Biochemist: One residue gives this site its character: a glycine at the turn between two helices of the target. With no side chain, it leaves its backbone open to a binder, and leucines sit on either side. The target is a Cro/Cl family transcriptional regulator from Pseudomonas, possibly one domain of it, and the binder is a nanobody. Here are the two starting sequences.

Target, the Pseudomonas regulator: MSLGARLKSERLRLGLSQSAVGSIGGIEVNAQGRYESGIRVPRADYLAAVAKAGVDILFVITGERSQNGNADSAKAVEALDSATECLEKAKELIH
Binder, the starting nanobody: QVQLQESGGGLVQAGGSLRLSCAASGSISSIRSEGWYRQAPGKEREFVATILRRGNTAYADSVKGRFTISRDNAKNTVYLQMNSLKPEDTAVYYCAVAELSGGNEDELYFYWGQGTQVTVSS

Structure prediction before any mutation:
Amino acid sequence: MSLGARLKSERLRLGLSQSAVGSIGGIEVNAQGRYESGIRVPRADYLAAVAKAGVDILFVITGERSQNGNADSAKAVEALDSATECLEKAKELIH
Amino acid sequence: QVQLQESGGGLVQAGGSLRLSCAASGSISSIRSEGWYRQAPGKEREFVATILRRGNTAYADSVKGRFTISRDNAKNTVYLQMNSLKPEDTAVYYCAVAELSGGNEDELYFYWGQGTQVTVSS
């Protein structure tokens, strides 16, 4: 997985449009698309800004998930979101 | 299928405040985020604020410190409190909800409200 692909994956995990994550990172939406396609490499100031919104920038940069408290919280949130989705689907099937 | 209805827009003087509401009806199998976008005449729709599934929030730089997004789960309603309004905040404000489309994790599907006009006079 490329850096751009990992950035896109994090944006989708958080439910953010390219416009939203670009705005959070202080860049235009076209620049966000260039980051995700790999045409341009994200700047450090951009990465710092989107990290505050919950993007795991260690994963984006290296492919390895963060092991600090923020990364642990993000993994826990992912697990809870997945479990919640399964429960909601099961409730719909039961009616 | 979800339907979104914005309310709370109007005409306000610069420095004033408005509170937008977005009431959701229906159900979505997988909500990832809820948020607000705005579109001024002749401009593209731009991000304003979002509240993520776990309650953390993010804002566009132009509104940080002035706007606050919040959610009332009991009413299935998302709010945007807008303080210290400026003429450049004049726009149609749209509520948006994002979900994963059809089990494909490579795409998001957005539900949009009809929009509510906010006009800030100098």
């Amino acid at each position: 997985m490329s850096l751009g692909a990992r950035l896109k994956s994090e944006r989708l995990r958080l439910g953010l449009s390219q416009s939203a994550v670009g705005s959070i990172g202080g860049i235009e939406v076209n620049a966000q698309g260039r980051y995700e396609s790999g045409i341009r490499v994200p700047r450090a100031d951009y990465l710092a800004a989107v990290a505050k919104a919950g993007v795991d920038i260690l994963f984006v940069i290296t492919g390895e998930r963060s092991q600090n408290g923020n990364a642990d919280s993000a993994k826990a949130v992912e697990a809870l979101d997945s479990a919640t989705e399964c429960l909601e689907k099961a409730k719909e099937l039961i009616h | 299928q979800v339907q979104l209805q914005e309310s709370g827009g109007g005409l306000v003087q610069a420095g004033g405040s408005l509170r937008l509401s977005c009431a959701a009806s229906g159900s979505i199998s997988s909500i990832r985020s809820e948020g607000w976008y705005r579109q001024a005449p002749g401009k593209e729709r731009e991000f304003v604020a979002t509240i993520l599934r776990r309650g953390n929030t993010a804002y566009a730089d132009s509104v940080k410190g002035r706007f606050t997004i919040s959610r009332d789960n009991a009413k299935n309603t998302v709010y945007l409190q807008m303080n210290s309004l400026k003429p450049e905040d004049t726009a149609v404000y749209y509520c948006a909800v994002a979900e994963l489309s059809g089990g494909n994790e490579d795409e998001l599907y957005f539900y949009w409200g009809q929009g509510t006009q906010v006009t800030v006079s100098s």

Structural biologist: Numbering simply counts along each chain, so it won't match the usual antibody schemes. Nothing here is measured: the complexes are models, and every statement about binding is a prediction from scoring them. The glycine is the target's G15, with L14 before it and L16 and S17 after. In the starting model, the binder's S33 hydrogen-bonds to the G15 backbone, L52 and L108 cover the nearby leucines, F47 rests against A20, S23 and I24, and R53 and R54 form salt bridges farther out, both with D81 and R53 also with E88.

Biochemist: Start with A58L, in CDR2. A58 is a small side chain resting on the target's I24. Quick sanity check: gain, loss, or wash?

Structural biologist: A predicted gain. L58 still meets I24 and now reaches L16 and A53 as well. The likely reason is size: leucine offers more greasy surface than alanine to a greasy patch. L58 joins the working design.

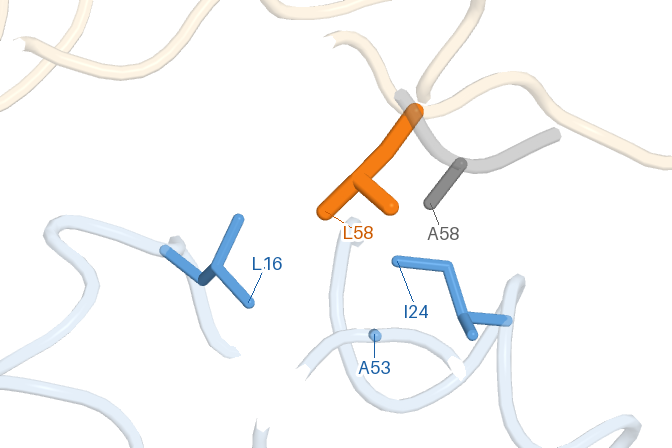
Close-up of A58L, with the old side chain in gray, the new one in orange and the target's L16, I24 and A53 in blue. Here and below, any dashes link polar atoms that lie close in one sampled model; the text counts only contacts that most of the models share.

Biochemist: Next, R32L and E34T in CDR1 with T57P in CDR2. R32 lightly brushes the target's L12, R13, L14 and G15, while E34 and T57 have no steady contact. How should this variant be ranked against the working design?

Structural biologist: Above it, by prediction. L32 settles against G15, although S33 loses some of its own packing there. Perhaps an uncharged side chain suits this spot better, with the target's positive R13 close by. The three mutations came together, though, so none can claim the gain. All three are kept.

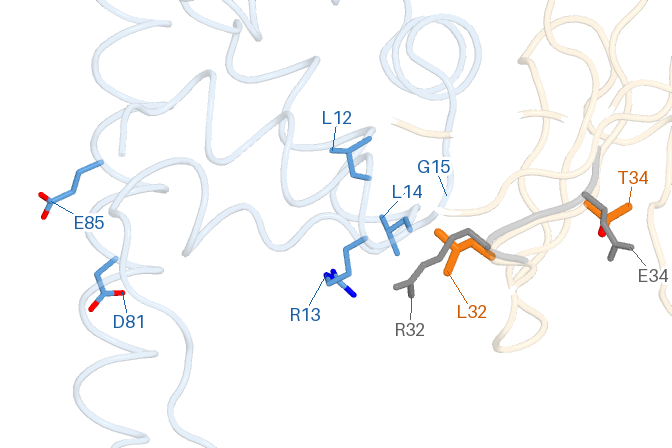
Close-up of R32L and E34T, with the target's L12, R13, L14, G15, D81 and E85.

Biochemist: Now I28T in CDR1, R54S in CDR2, and G102P and N104D in CDR3. In the current model none of the four touches the target steadily; even R54 no longer holds its early salt bridge. Does this set reduce the binder's affinity?

Structural biologist: No, predicted affinity seems to increase. The contacts don't explain it, because the four new residues don't hold the target steadily either. Any benefit may be indirect, and it can't be assigned to one mutation. All four go forward.

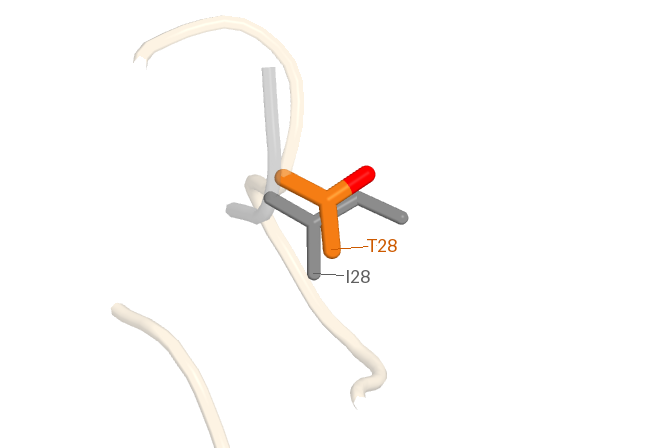
Close-up of I28T, where no target residue is close enough to be drawn.

Biochemist: Thinking about L32I, T50K, L58F and L108I for the binder. L32 packs against G15, T50 grazes L16, L58 covers L16, I24 and A53, and L108 in CDR3 covers L12, G15 and L16. Worth it?

Structural biologist: Probably not; binding is predicted to fall a long way. The model no longer settles on a reliable pose, so there are no new contacts to read. K50 would bring a charge up to greasy L16, which is one plausible problem, but three leucines changed too. The working design stays as it was.

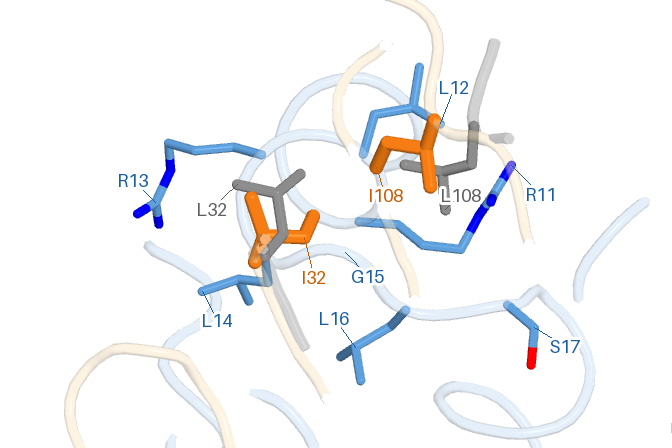
Close-up of L108I and L32I laid onto the earlier design's pose, with the target's R11, L12, R13, L14, G15, L16 and S17.

Biochemist: N56L, in CDR2. The N56 side chain hydrogen-bonds to the backbone of the target's A53. Is this variant a stronger binder than the working design?

Structural biologist: No, the two are predicted to be about equivalent. L56 gives up the hydrogen bond and packs on A53 instead. One polar contact seems to have been traded for a greasy one of similar worth. N56 stays for now.

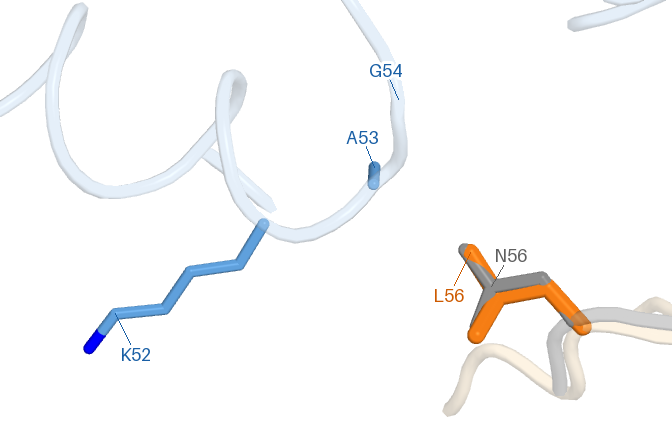
Close-up of N56L, with the target's K52, A53 and G54.

Biochemist: S33R in CDR1, T50K in CDR2 and F110A in CDR3. S33 bonds to the G15 backbone, T50 grazes L16, and F110 packs on S17. Gain, loss, or wash?

Structural biologist: A loss, and a large one by prediction, with no dependable pose left. F110A strips away an aromatic ring that covered S17, while the other two add bulk and charge. Any of these could hurt, and this variant can't separate them. Nothing is carried forward.

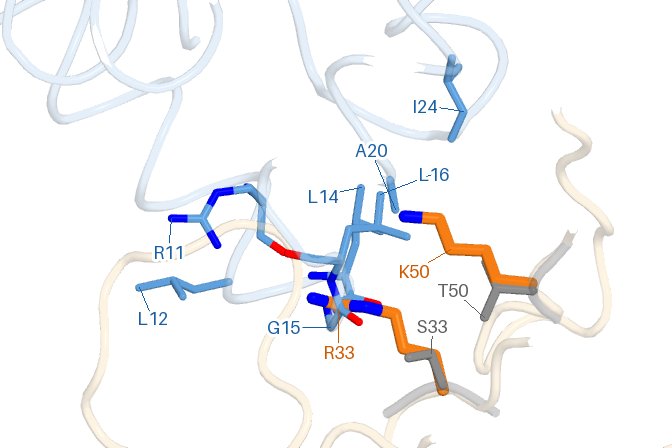
Close-up of S33R and T50K laid onto the earlier design's pose, with the target's R11, L12, L14, G15, L16, A20 and I24.

Biochemist: S33G, with nothing else changed. It removes the side chain that bonds to the G15 backbone. Where does it rank against the working design?

Structural biologist: Far below it, by prediction, and the pose becomes unreliable. Glycine has no side chain to make that hydrogen bond, which is the likeliest reason. As the only mutation, it ties the loss to position 33. S33 stays.

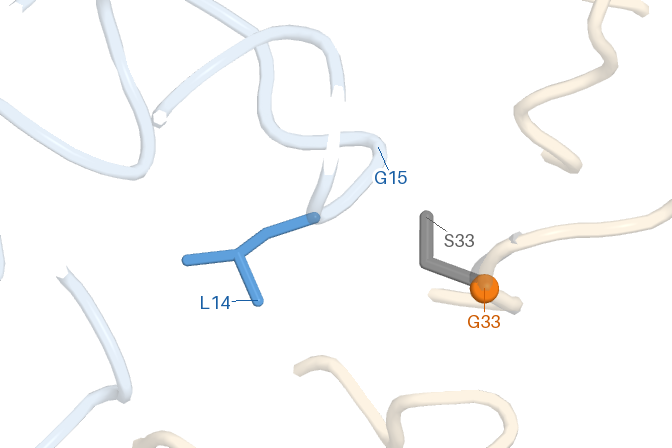
Close-up of S33G laid onto the earlier design's pose, with the target's L14 and G15.

Biochemist: S33Y, L52F, L100G and D106E. S33 bonds to G15, L52 in CDR2 packs on L14 and L16, and in CDR3 L100 lightly meets L12 while D106 skims K8 and L12. Does this reduce affinity?

Structural biologist: Yes, predicted affinity seems to drop sharply, again without a trustworthy pose. Tyrosine does keep a hydroxyl, but it is far larger than serine and may not fit so close to G15. With four mutations at once, that remains a suspicion. The working design is unchanged.

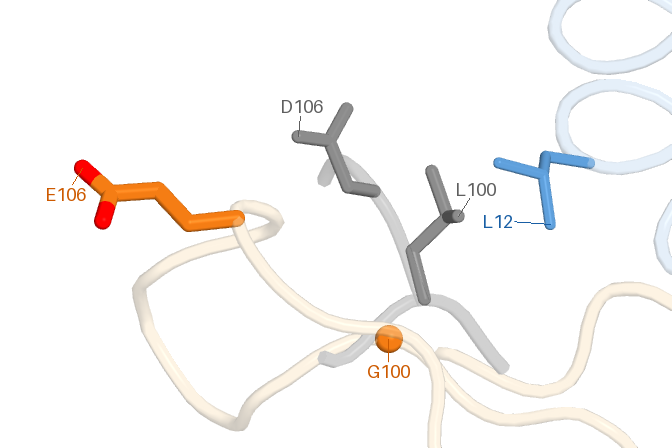
Close-up of D106E and L100G laid onto the earlier design's pose, with the target's L12.

Biochemist: Thinking about S33R, L52N, N56F and L108M. They replace the G15 hydrogen bond, the cover over L14 and L16, the A53 hydrogen bond, and the leucine on L12, G15 and L16. Worth it?

Structural biologist: Probably not; a steep fall in binding is predicted, and the pose is lost. L52N puts a polar side chain where the target shows two leucines, a poor match on chemistry alone. The other three changes may contribute just as much. None is kept.

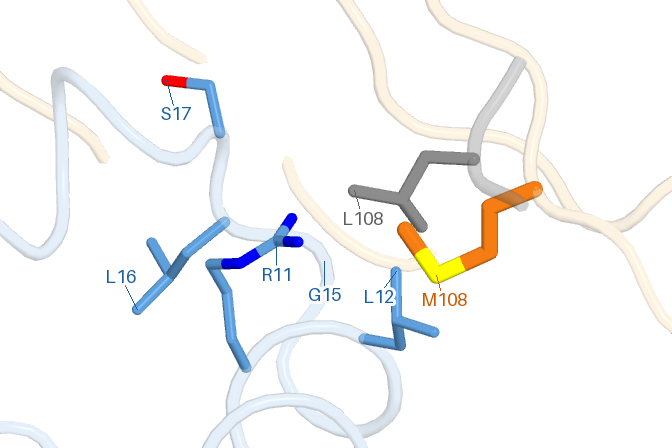
Close-up of L108M laid onto the earlier design's pose, with the target's R11, L12, G15, L16 and S17.

Biochemist: L52F and L58K in CDR2, with L100I in CDR3. L52 covers L14 and L16, L58 covers L16, I24 and A53, and L100 lightly touches L12. Is this variant stronger than the working design?

Structural biologist: No, it is predicted to be much weaker, and no pose can be relied on. K58 would set a charge against L16, I24 and A53, which offer it only greasy side chains. That is a reasonable suspect, not an isolated cause. The three leucines stay.

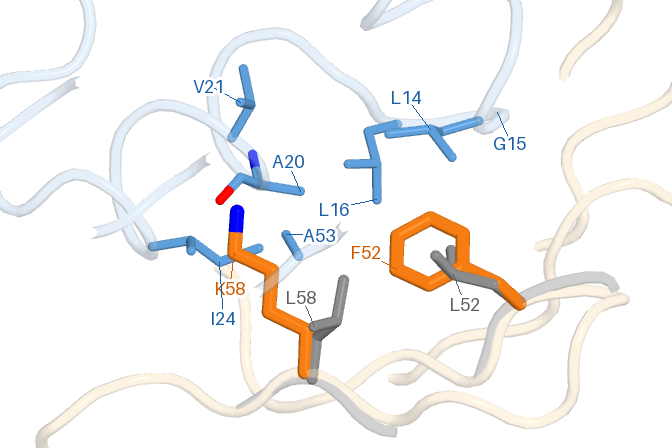
Close-up of L58K and L52F laid onto the earlier design's pose, with the target's L14, G15, L16, A20, V21, I24 and A53.

Biochemist: N56S and Y59S in CDR2, E105L and L108Y in CDR3. N56 bonds to the A53 backbone, Y59 and E105 only graze I24 and L12, and L108 packs on L12, G15 and L16. Gain, loss, or wash?

Structural biologist: A large loss, by prediction. This time there are contacts to compare: Y108 keeps L12 and G15 but gives up L16, and the other three new residues have no steady hold on the target. Serine may simply be too short to replace N56 or Y59. The shares can't be divided, and the working design stands.

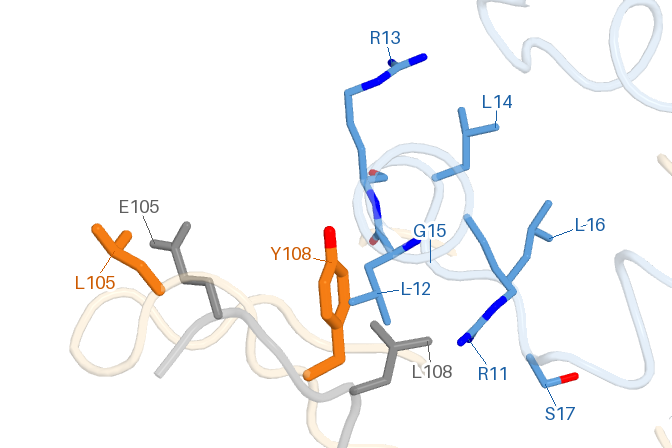
Close-up of L108Y and E105L, with the target's R11, L12, R13, L14, G15, L16 and S17.

Biochemist: G103Y, E105P and Y109E, all in CDR3. G103 and Y109 have no steady contact, and E105 just grazes L12. How does this variant rank?

Structural biologist: About level with the working design, by prediction. P105 grazes L12 much as E105 did, and Y103 and E109 still make no steady contact. With the interface hardly altered, a level result is unsurprising. The mutations aren't adopted.

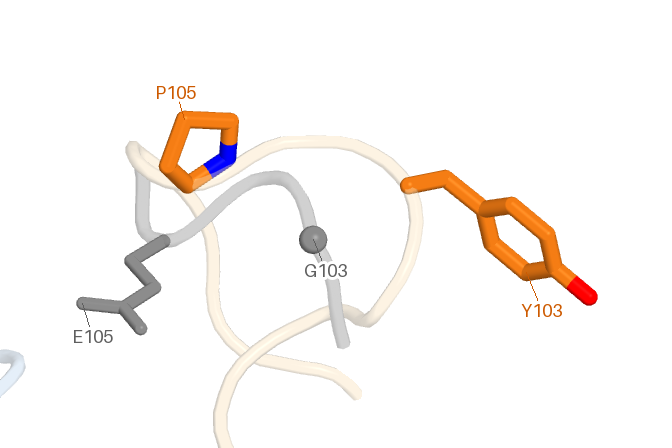
Close-up of E105P and G103Y, where no target residue is close enough to be drawn.

Biochemist: N56L in CDR2 with S101N, E105P and Y109L in CDR3. N56 has its hydrogen bond to A53, E105 its light touch on L12, and S101 and Y109 nothing steady. Does this combination reduce affinity?

Structural biologist: No, predicted affinity seems to increase. L56 packs on A53 and P105 still grazes L12, while N101 and L109 make no steady contact. N56L alone came out level, so the gain belongs to the combination, and the contacts don't show why. All four join the working design.

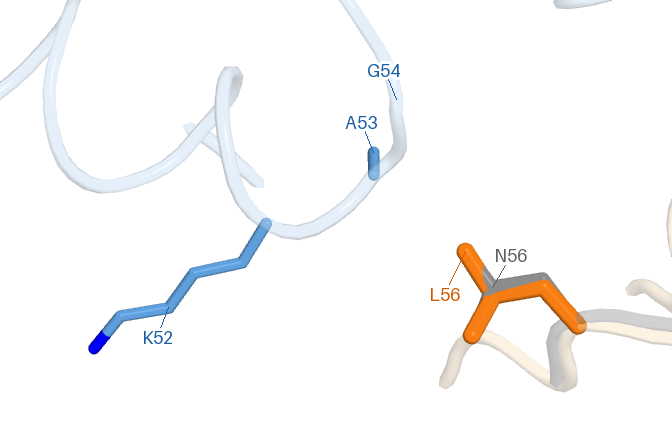
Close-up of N56L, with the target's K52, A53 and G54.

Biochemist: Thinking about L100M, P105L, E107L and L108W, all in CDR3. L100 now packs on L12, P105 and E107 graze it, and L108 covers L12, G15 and L16. Worth it?

Structural biologist: Probably not; binding is predicted to fall heavily. W108 holds L12 and L16 and picks up S17, but loses G15. The other three new residues lose L12, F47 comes away from I24, and F110 from S17. Tryptophan's bulk may be pushing neighbors aside, though four mutations share the blame. The working design stays.

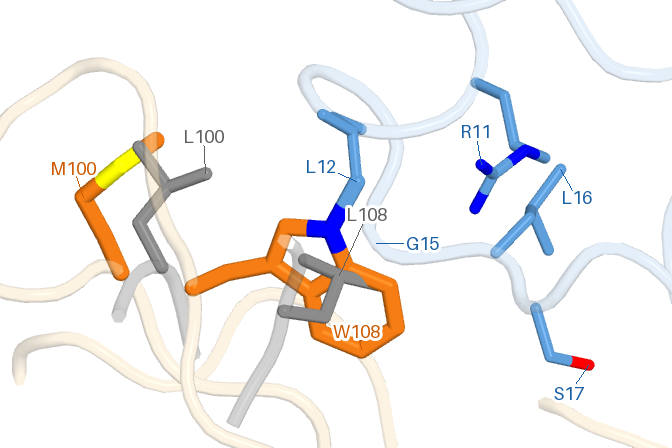
Close-up of L108W and L100M, with the target's R11, L12, G15, L16 and S17.

Biochemist: L108S, by itself. It trades the leucine on L12, G15 and L16 for a small polar side chain. Is it a stronger binder than the working design?

Structural biologist: No, it is predicted to be weaker, a plain loss. S108 merely grazes L12, and F47 and L100 lose their packing on I24 and L12. A short polar side chain probably can't cover this greasy surface. Here the loss does trace to position 108, so L108 stays.

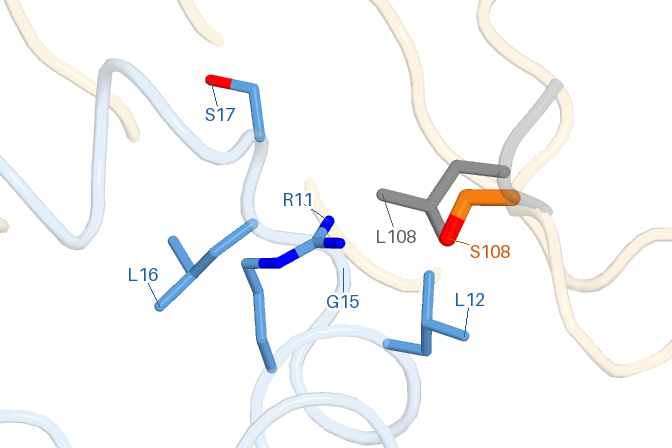
Close-up of L108S, with the target's R11, L12, G15, L16 and S17.

Biochemist: L52F and L56F in CDR2, L100V and E107N in CDR3. L52 packs on L14 and L16, L56 on A53, L100 on L12, and E107 grazes L12. Gain, loss, or wash?

Structural biologist: A loss, predicted to be large, with no pose to trust. Two phenylalanines add bulk where leucines already fit, which may be too much. L100V and E107N changed alongside them, so the cause stays open. None is carried forward.

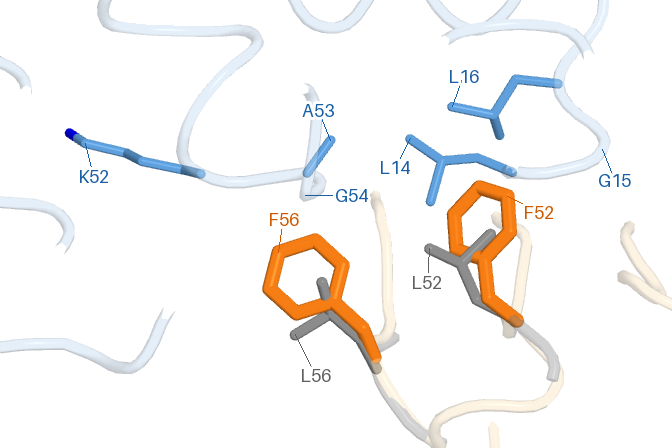
Close-up of L52F and L56F laid onto the earlier design's pose, with the target's L14, G15, L16, K52, A53 and G54.

Biochemist: So which design finishes on top?

Structural biologist: The one that took on N56L, S101N, E105P and Y109L, on top of A58L, the R32L set and the I28T set. It is predicted to bind far better than the starting nanobody, through a confidently modelled interface.

Final design, the best predicted binder: QVQLQESGGGLVQAGGSLRLSCAASGSTSSILSTGWYRQAPGKEREFVATILRSGLPLYADSVKGRFTISRDNAKNTVYLQMNSLKPEDTAVYYCAVAELNPGDPDELLFYWGQGTQVTVSS

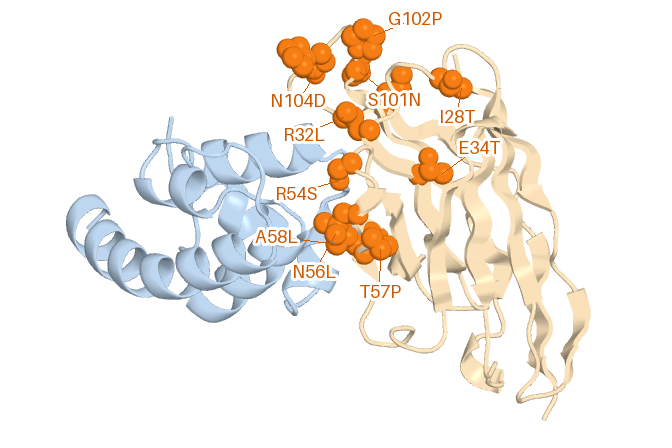
The whole final complex, with the target in pale blue, the binder in pale orange and the side chains that differ from the start as orange spheres.

Biochemist: What does this target want from a binder, then?

Structural biologist: The predictions favor a small hydrogen-bonding side chain facing G15 and leucines around it. S33 is the clearest case: S33G fails alone, and arginine and tyrosine appear only in losing sets. At 108, leucine covers L12, G15 and L16; serine alone is worse, and isoleucine, methionine, tyrosine and tryptophan all sit in losing combinations.

Biochemist: And CDR2?

Structural biologist: Leucine at 58 is well supported, since A58L gains alone; phenylalanine and lysine there appear only in losing sets. L52 belongs over L14 and L16, and its replacements, phenylalanine and asparagine, always lose, but never alone. Position 56 accepts asparagine or leucine about equally when changed alone, while phenylalanine and serine there come only with losses.

Biochemist: What about the rest?

Structural biologist: L32 on G15, L100 on L12 and F110 on S17 look worth keeping, on less certain evidence. Y37, which hydrogen-bonds to S17, and F47, on A20, S23 and I24, were never varied, so they are contacts to preserve rather than tested lessons. D106 hydrogen-bonds to K8 through its own backbone, so that bond doesn't depend directly on its side chain. What to avoid is charge against the greasy patch, as with lysine at 50 or 58, and extra bulk beside G15, though both warnings come from mixed sets. Residues away from the surface, such as 103 and 109, seem freer to change, and some sets of them help for reasons the contacts don't reveal.